Changing a nanobody against a PucR family transcriptional regulator

The target, a PucR family transcriptional regulator from Actinomycetes: MSPSKDLLRTAEVFLDAGGVASIAAAHLHVHRTTLYYRLSRITETTGLDLQDGLDRLTLHLAIKAAKVCGYL

The starting nanobody, numbered sequentially along its chain: EVQLQESGGGLVQAGGSLRLSCAASGRTFSIEIMGWFRQAPGKEREFVAEIRSSDGSTYYADSVKGRFTISRDNAKNTVYLQMNSLKPEDTAVYYCAAPPRPNLLKFYWGQGTQVTVSS

The two are predicted to dock like this:
């Protein structure tokens, strides 16, 4: 199962915020628990652990590369 | 490590009320927030309400404010969702949820309980 574009935008905002949930939730205009739910969906669909530094880097880089190439 | 069990769903006419219960068991000391999500057919799960164990503070989705009340019985590790003035739009499977603190790896979810509101 592939994450939706909305889930990937959520992940990007979270990762851009340095993994600070309160900052990301404010930028997305959602409640923190909604943010946590969306991030859990990303973990389930990608298998990446968003508390692991290499997995964060992997996802963050993949999202930025996809934007440069026009897929997001 | 944490199990959540919902009960109290059913069929009710518009304007009616239901009370959902969610009992938590297992390693419940790690759970700061318990709450409810719901999922209507063909839609993504959406947040409904939550209660924080440390101070009892609550937060509600705008669509349910004033109609739903979340409460907690700490002695039983049980949260309740009192749903009043129900509308057909409230028809969904309601899931009890417990996002773990502090990490985001895992939501604990119940099995879900169906709430159907007929017009």
């Amino acid at each position: 199962m592939s994450p939706s574009k909305d889930l990937l935008r959520t992940a990007e905002v979270f990762l851009d915020a340095g993994g600070v949930a309160s900052i990301a939730a404010a930028h997305l205009h959602v409640h923190r628990t909604t943010l946590y739910y969306r991030l859990s969906r990303i973990t389930e669909t990608t298998g990446l652990d968003l508390q692991d530094g290499l997995d964060r880097l992997t996802l963050h880089l993949a999202i930025k590369a996809a934007k440069v190439c026009g897929y997001l | 490590e944490v199990q959540l069990q919902e009960s109290g769903g059913g069929l009710v006419q518009a304007g009616g009320s239901l009370r959902l219960s969610c009992a938590a068991s297992g390693r419940t000391f790690s759970i700061e927030i318990m709450g409810w999500f719901r999922q209507a057919p063909g839609k993504e799960r959406e947040f409904v309400a939550e209660i924080r164990s440390s101070d009892g503070s609550t937060y509600y989705a705008d669509s349910v404010k004033g109609r739903f009340t979340i409460s907690r019985d700490n002695a039983k590790n049980t949260v309740y969702l009192q749903m009043n003035s129900l509308k057909p739009e409230d028809t969904a499977v309601y899931y009890c949820a417990a996002p773990p603190r502090p990490n985001l790896l895992k939501f604990y979810w119940g099995q879900g309980t169906q709430v159907t509101v007929s017009s």

All structures here are computed, and every effect on binding is a prediction drawn from them, not a measurement.

Trial 1. We put glycine in place of Arg101, in the nanobody's CDR3 loop, and the modelled interaction gets stronger. Neither side chain keeps a steady contact with the target, and the nanobody's nearby Leu105 even loses its contact with target Gln51, so the contacts don't explain the gain. Glycine may let the loop bend more comfortably. This design becomes the parent, the best so far and the base for further changes.

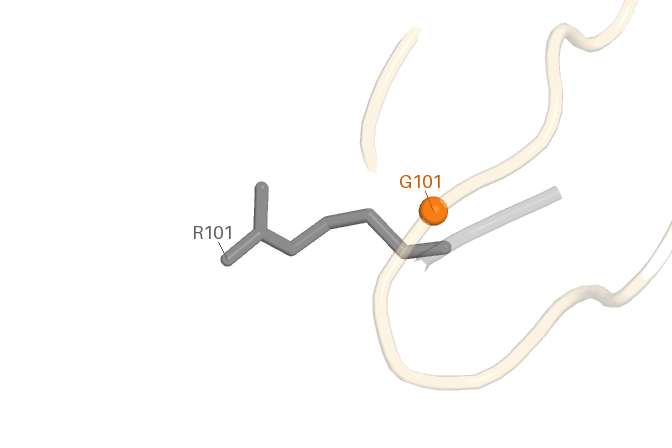
Glycine in place of Arg101, with the old side chain gray and the new residue orange; target residues, blue in these close-ups, are too distant to be drawn here. These views use one predicted model apiece and draw its polar contacts as dashes; the text counts only contacts that most of the models share.

Trial 2. With tyrosine in place of Glu50 and asparagine in place of Tyr59, both in CDR2, predicted affinity falls sharply. In the parent, Glu50 hydrogen-bonds to target His31 and Thr33, while Tyr59 rests against His31. The variant has no reliable placement on the target. A bulky ring is probably a poor substitute for a carboxylate that serves two partners, though we can't separate the two changes. We keep the parent.

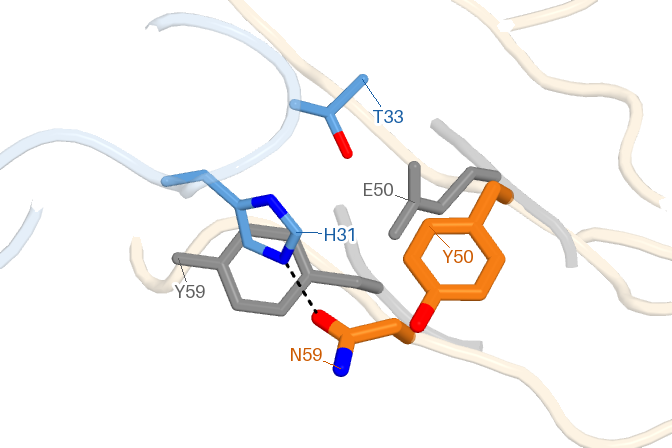
Tyrosine in place of Glu50 and asparagine in place of Tyr59, with target His31 and Thr33.

Trial 3. Methionine goes in place of Leu105 in CDR3, and the design scores level with the parent. The leucine has no lasting contact here, and the methionine only grazes target Gln51. Exchanging two hydrophobic side chains seems to matter little when neither is buried against the target. The leucine stays.

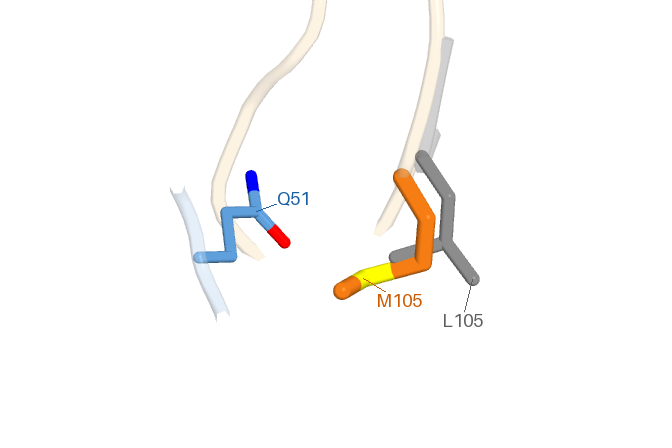
Methionine in place of Leu105, with target Gln51.

Trial 4. Phenylalanine in place of Tyr59, together with tyrosine in place of Phe107, scores far below the parent. The nanobody's Phe107, in CDR3, normally lies against Tyr36 and Tyr37 on a target helix. One change removes a hydroxyl and the other adds one, yet the complex can no longer be modelled with confidence. A hydroxyl at 107 might crowd the helix or be buried without a partner. We take neither change.

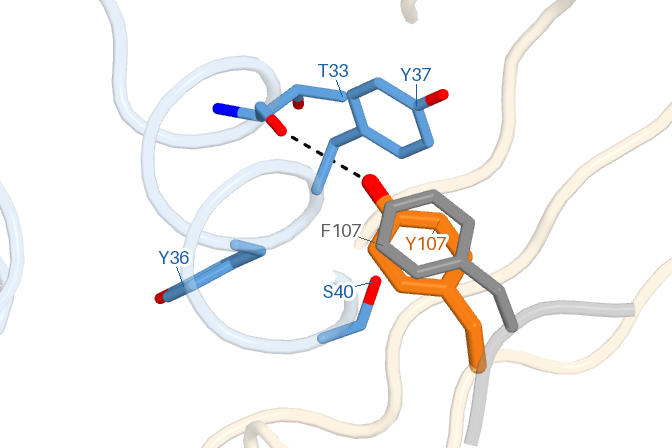
Tyrosine in place of Phe107, with target Thr33, Tyr36, Tyr37 and Ser40.

Trial 5. Now we try lysine in place of Tyr59, again with tyrosine in place of Phe107. The modelled interaction gets much weaker. Lysine trades the ring beside target His31 for a flexible, positively charged chain, and the nanobody's position is too uncertain to read new contacts. The parent stands.

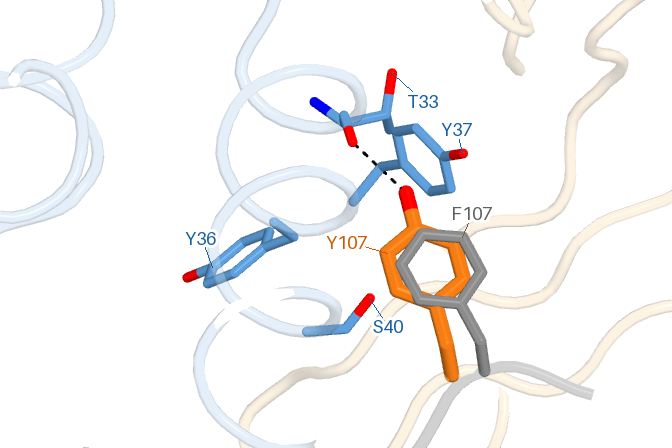
Tyrosine in place of Phe107, shown beside target Thr33, Tyr36, Tyr37 and Ser40.

Trial 6. Histidine in place of Tyr59 accompanies tyrosine in place of Phe107, and predicted affinity falls steeply. Histidine keeps a ring available for target His31, but no dependable pose emerges. Very different residues at 59 have now given the same result, which casts suspicion on the shared Tyr107. We set the pair aside.

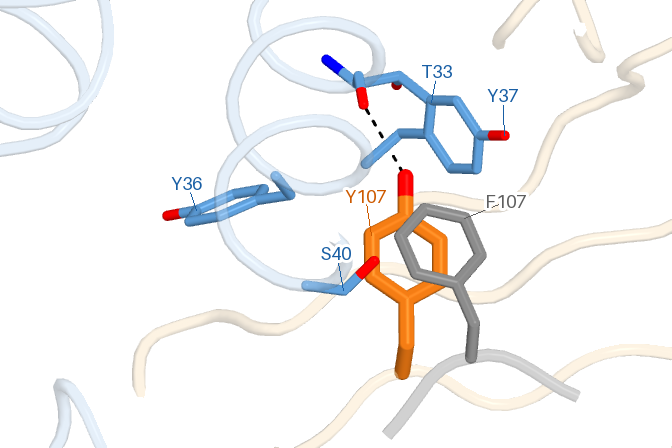
Tyrosine in place of Phe107, near Thr33, Tyr36, Tyr37 and Ser40 of the target.

Trial 7. With asparagine in place of Tyr59 and glycine in place of Phe107, the design scores far below the parent. Glycine offers no side chain to target Tyr36 and Tyr37, and asparagine offers His31 less surface than tyrosine does. Either loss could contribute to the unsettled pose, and we keep neither change.

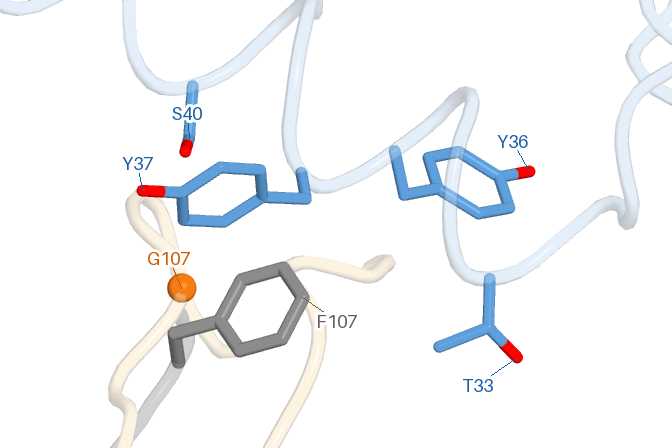
Glycine in place of Phe107, with target Thr33, Tyr36, Tyr37 and Ser40.

Trial 8. Next come two CDR3 changes, glutamine in place of Pro99 and tyrosine in place of Pro102. Predicted affinity rises. Pro99 sits against target Thr33, whereas the glutamine only brushes Thr33 and Tyr36; Tyr102 adds a faint contact with target Gln51, where the proline had nothing steady. The clearer gains are next door: the nanobody's Leu104 now meets target Tyr36, and its Leu105 meets Tyr36 and Leu39. Proline restricts the backbone, so removing two may let the loop settle onto the helix. Both changes enter the new parent, with the credit undivided.

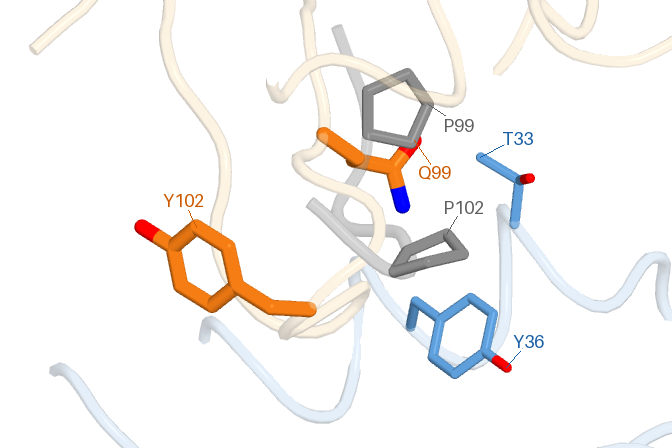
Glutamine in place of Pro99 and tyrosine in place of Pro102, with target Thr33 and Tyr36.

Trial 9. Isoleucine in place of Leu104 and histidine in place of Phe107 make the modelled interaction far weaker. In this parent, Leu104 leans on target Tyr36, and Phe107 nestles among Thr33, Tyr36, Tyr37 and Ser40. The variant's placement is unreliable. Histidine's smaller, more polar ring may fill that site poorly, and isoleucine's earlier branch may also disturb the fit. The parent is unchanged.

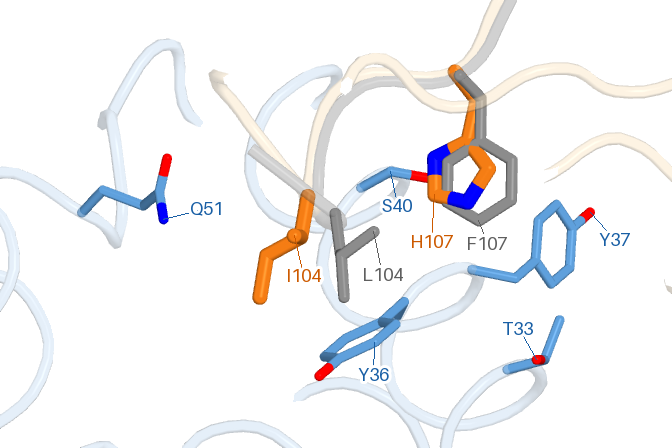
Isoleucine in place of Leu104 and histidine in place of Phe107, with target Thr33, Tyr36, Tyr37, Ser40 and Gln51.

Trial 10. We put phenylalanine in place of Ser53 in CDR2, and predicted affinity holds about steady. Neither residue makes a consistent contact with the target, so the added hydrophobic surface apparently has nothing to work on. We keep the serine.

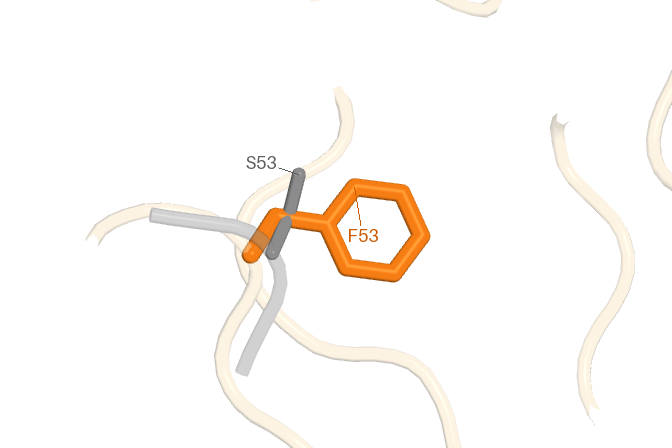
Phenylalanine in place of Ser53, with no target residue near enough to be drawn.

Trial 11. Serine in place of Phe29 in CDR1, with methionine in place of Leu105, scores above the parent. Position 29 has no steady target contact before or after. Leu105 contacts target Tyr36, Leu39 and Leu50; methionine keeps the two leucines and exchanges Tyr36 for Phe14. Its longer, flexible chain plausibly suits this hydrophobic patch. Methionine made no real difference in trial 3, so it may need the reshaped loop, although Ser29 could also contribute. We carry both forward as the new parent.

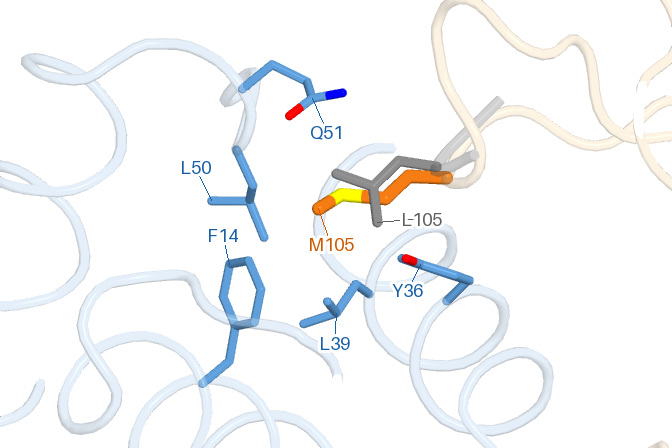
Methionine in place of Leu105, with target Phe14, Tyr36, Leu39, Leu50 and Gln51.

Trial 12. With phenylalanine in place of Leu104 and methionine in place of Phe107, predicted affinity falls a long way. Phe104 still reaches target Tyr36, but Met107 retains only Tyr37, giving up Thr33, Tyr36 and Ser40. That suggests hydrophobicity alone is not enough at 107, and that the flat ring matters. We drop both changes.

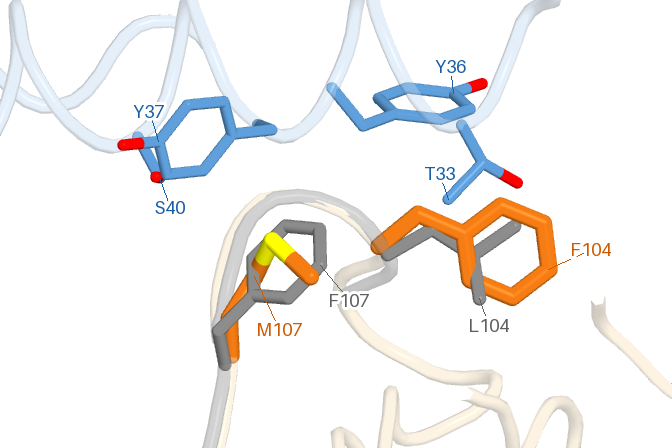
Phenylalanine in place of Leu104 and methionine in place of Phe107, with target Thr33, Tyr36, Tyr37 and Ser40.

Trial 13. We try arginine in place of Tyr102 and glycine in place of Met105, and the modelled interaction gets much weaker. Arginine skims target Gln51 just as tyrosine does. Glycine, however, leaves target Phe14, Leu39 and Leu50, and only grazes Tyr36 and Ser40. Emptying that hydrophobic patch is the likelier cause. The parent stays.

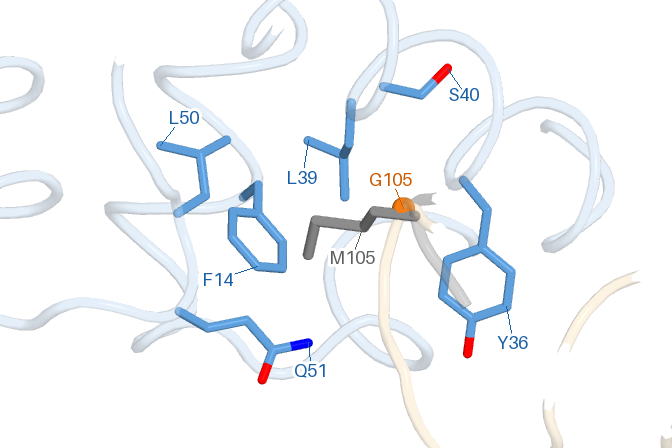
Glycine in place of Met105, with target Phe14, Tyr36, Leu39, Ser40, Leu50 and Gln51.

Trial 14. Isoleucine in place of Gln99 and leucine in place of Met105 score below the parent. Ile99 keeps glutamine's light touch on target Thr33 but not on Tyr36. Leu105 contacts Tyr36 and Leu39 while missing Phe14 and Leu50, and the nanobody's Phe107 slips off Thr33. This fits a preference for methionine's reach, but isoleucine may be shifting the loop too. Neither change is kept.

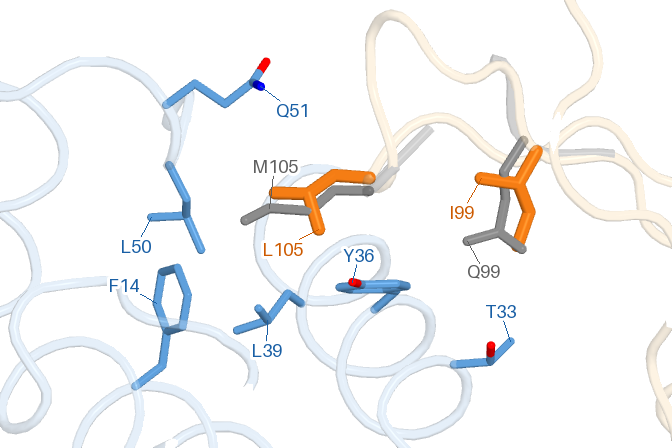
Isoleucine in place of Gln99 and leucine in place of Met105, with target Phe14, Thr33, Tyr36, Leu39, Leu50 and Gln51.

Trial 15. Leucine goes in place of both Met105 and Phe107, and predicted affinity falls sharply. The parent's contacts with the hydrophobic patch and the helix give way to an uncertain pose. Earlier parents accommodate leucine at 105, so losing the ring at 107 is probably the larger problem. We stay with the parent.

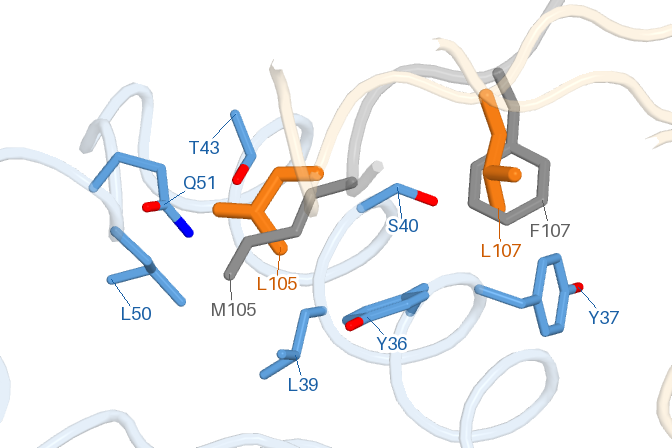
Leucine in place of Met105 and Phe107, with target Tyr36, Tyr37, Leu39, Ser40, Thr43, Leu50 and Gln51.

Trial 16. With aspartate in place of Tyr59 and tryptophan in place of Phe107, the design scores far below the parent. Asp59 stays against target His31 and adds a hydrogen bond to it, while the nanobody's Glu50 leaves His31 and forms a salt bridge with target Arg32. Trp107 holds only Thr33, losing Tyr36, Tyr37 and Ser40. Its double ring may be too large for the site, and the new polar contacts evidently don't compensate. We discard the pair.

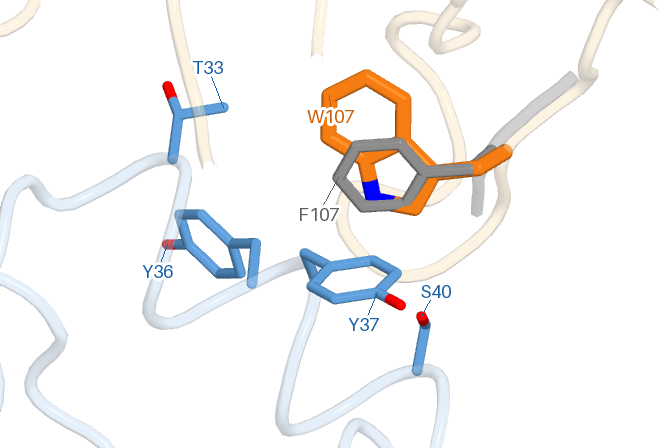
Tryptophan in place of Phe107, with target Thr33, Tyr36, Tyr37 and Ser40.

Trial 17. Aspartate in place of Tyr59, now with isoleucine in place of Tyr102, leaves the modelled interaction about as strong as before. Asp59 again hydrogen-bonds to target His31 as Glu50 lets go of it, which looks like an even trade. Residue 102 goes from a glancing contact with target Gln51 to a backbone hydrogen bond. Since aspartate is tolerated here, tryptophan looks responsible for the fall in trial 16. The parent remains.

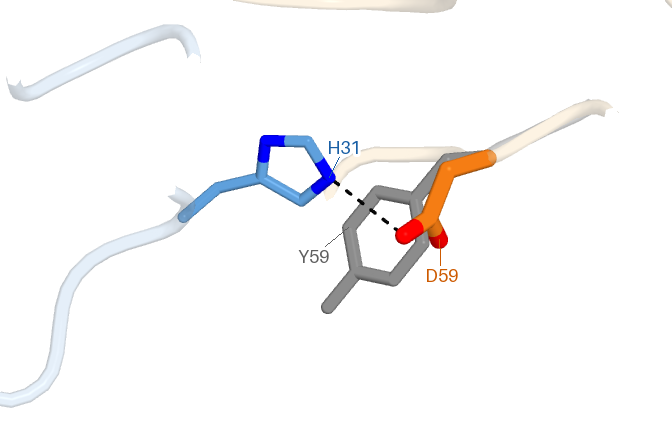
Aspartate in place of Tyr59, with target His31.

Trial 18. Phenylalanine in place of Tyr59 and aspartate in place of Tyr102 score about even with the parent. Phe59 rests on target His31 as tyrosine does, so the hydroxyl seems dispensable, which points to Tyr107 as the trouble in trial 4. Asp102 hydrogen-bonds to target Gln51 through the backbone, as isoleucine did, with no net predicted gain. We keep the parent.

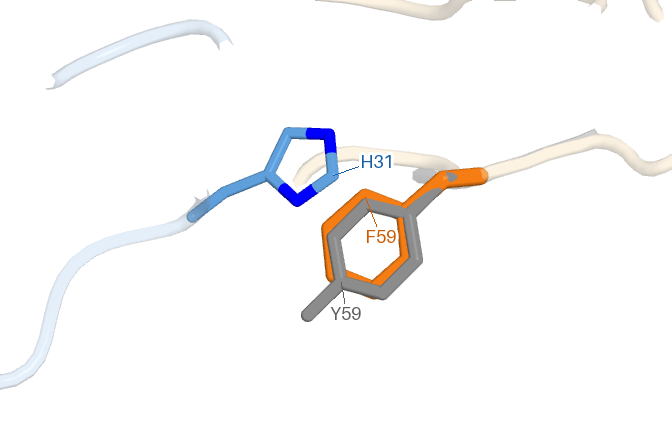
Phenylalanine in place of Tyr59, with target His31.

The best design overall comes from trial 11. It carries Ser29, Gln99, Gly101, Tyr102 and Met105, its interface is modelled with confidence, and its predicted affinity is far above that of the start.

Its sequence is: EVQLQESGGGLVQAGGSLRLSCAASGRTSSIEIMGWFRQAPGKEREFVAEIRSSDGSTYYADSVKGRFTISRDNAKNTVYLQMNSLKPEDTAVYYCAAQPGYNLMKFYWGQGTQVTVSS

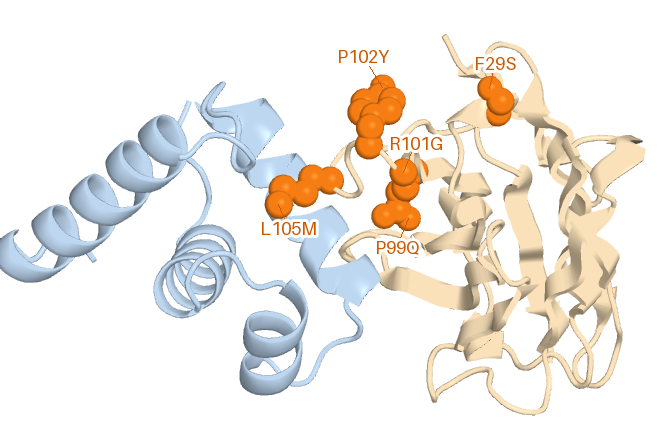
The whole final complex, with the target pale blue, the nanobody pale orange and the side chains that differ from the start as orange spheres.

So what does this target want? Above all, the predictions favor phenylalanine at nanobody position 107, against target Thr33, Tyr36, Tyr37 and Ser40. Every replacement, whether larger, smaller or more polar, scores far lower, though each comes with a second change. They also favor a long hydrophobic side chain at 105, preferably methionine, reaching target Phe14, Leu39 and Leu50. CDR3 fares better with Gly101 and without the prolines at 99 and 102; in that loop, Leu104 lies on target Tyr36 and Asn103 hydrogen-bonds to target Gln51.

Around target His31 and Thr33, the models favor keeping the nanobody's Glu50 as a hydrogen-bond partner, while position 59 accepts tyrosine, phenylalanine or aspartate. The framework supplies the rest, though its residues go untested: Phe37, Arg45 and Trp109 meet target Tyr37, with Phe37 also on Thr33, and Phe47 covers His31 and Thr33. The nanobody's Arg52 stays near the like charge of target Arg32, also untested. The predictions show little to gain from bulk at 53 or further changes at 102, and they argue against stripping the side chain from 105 or altering the ring at 107.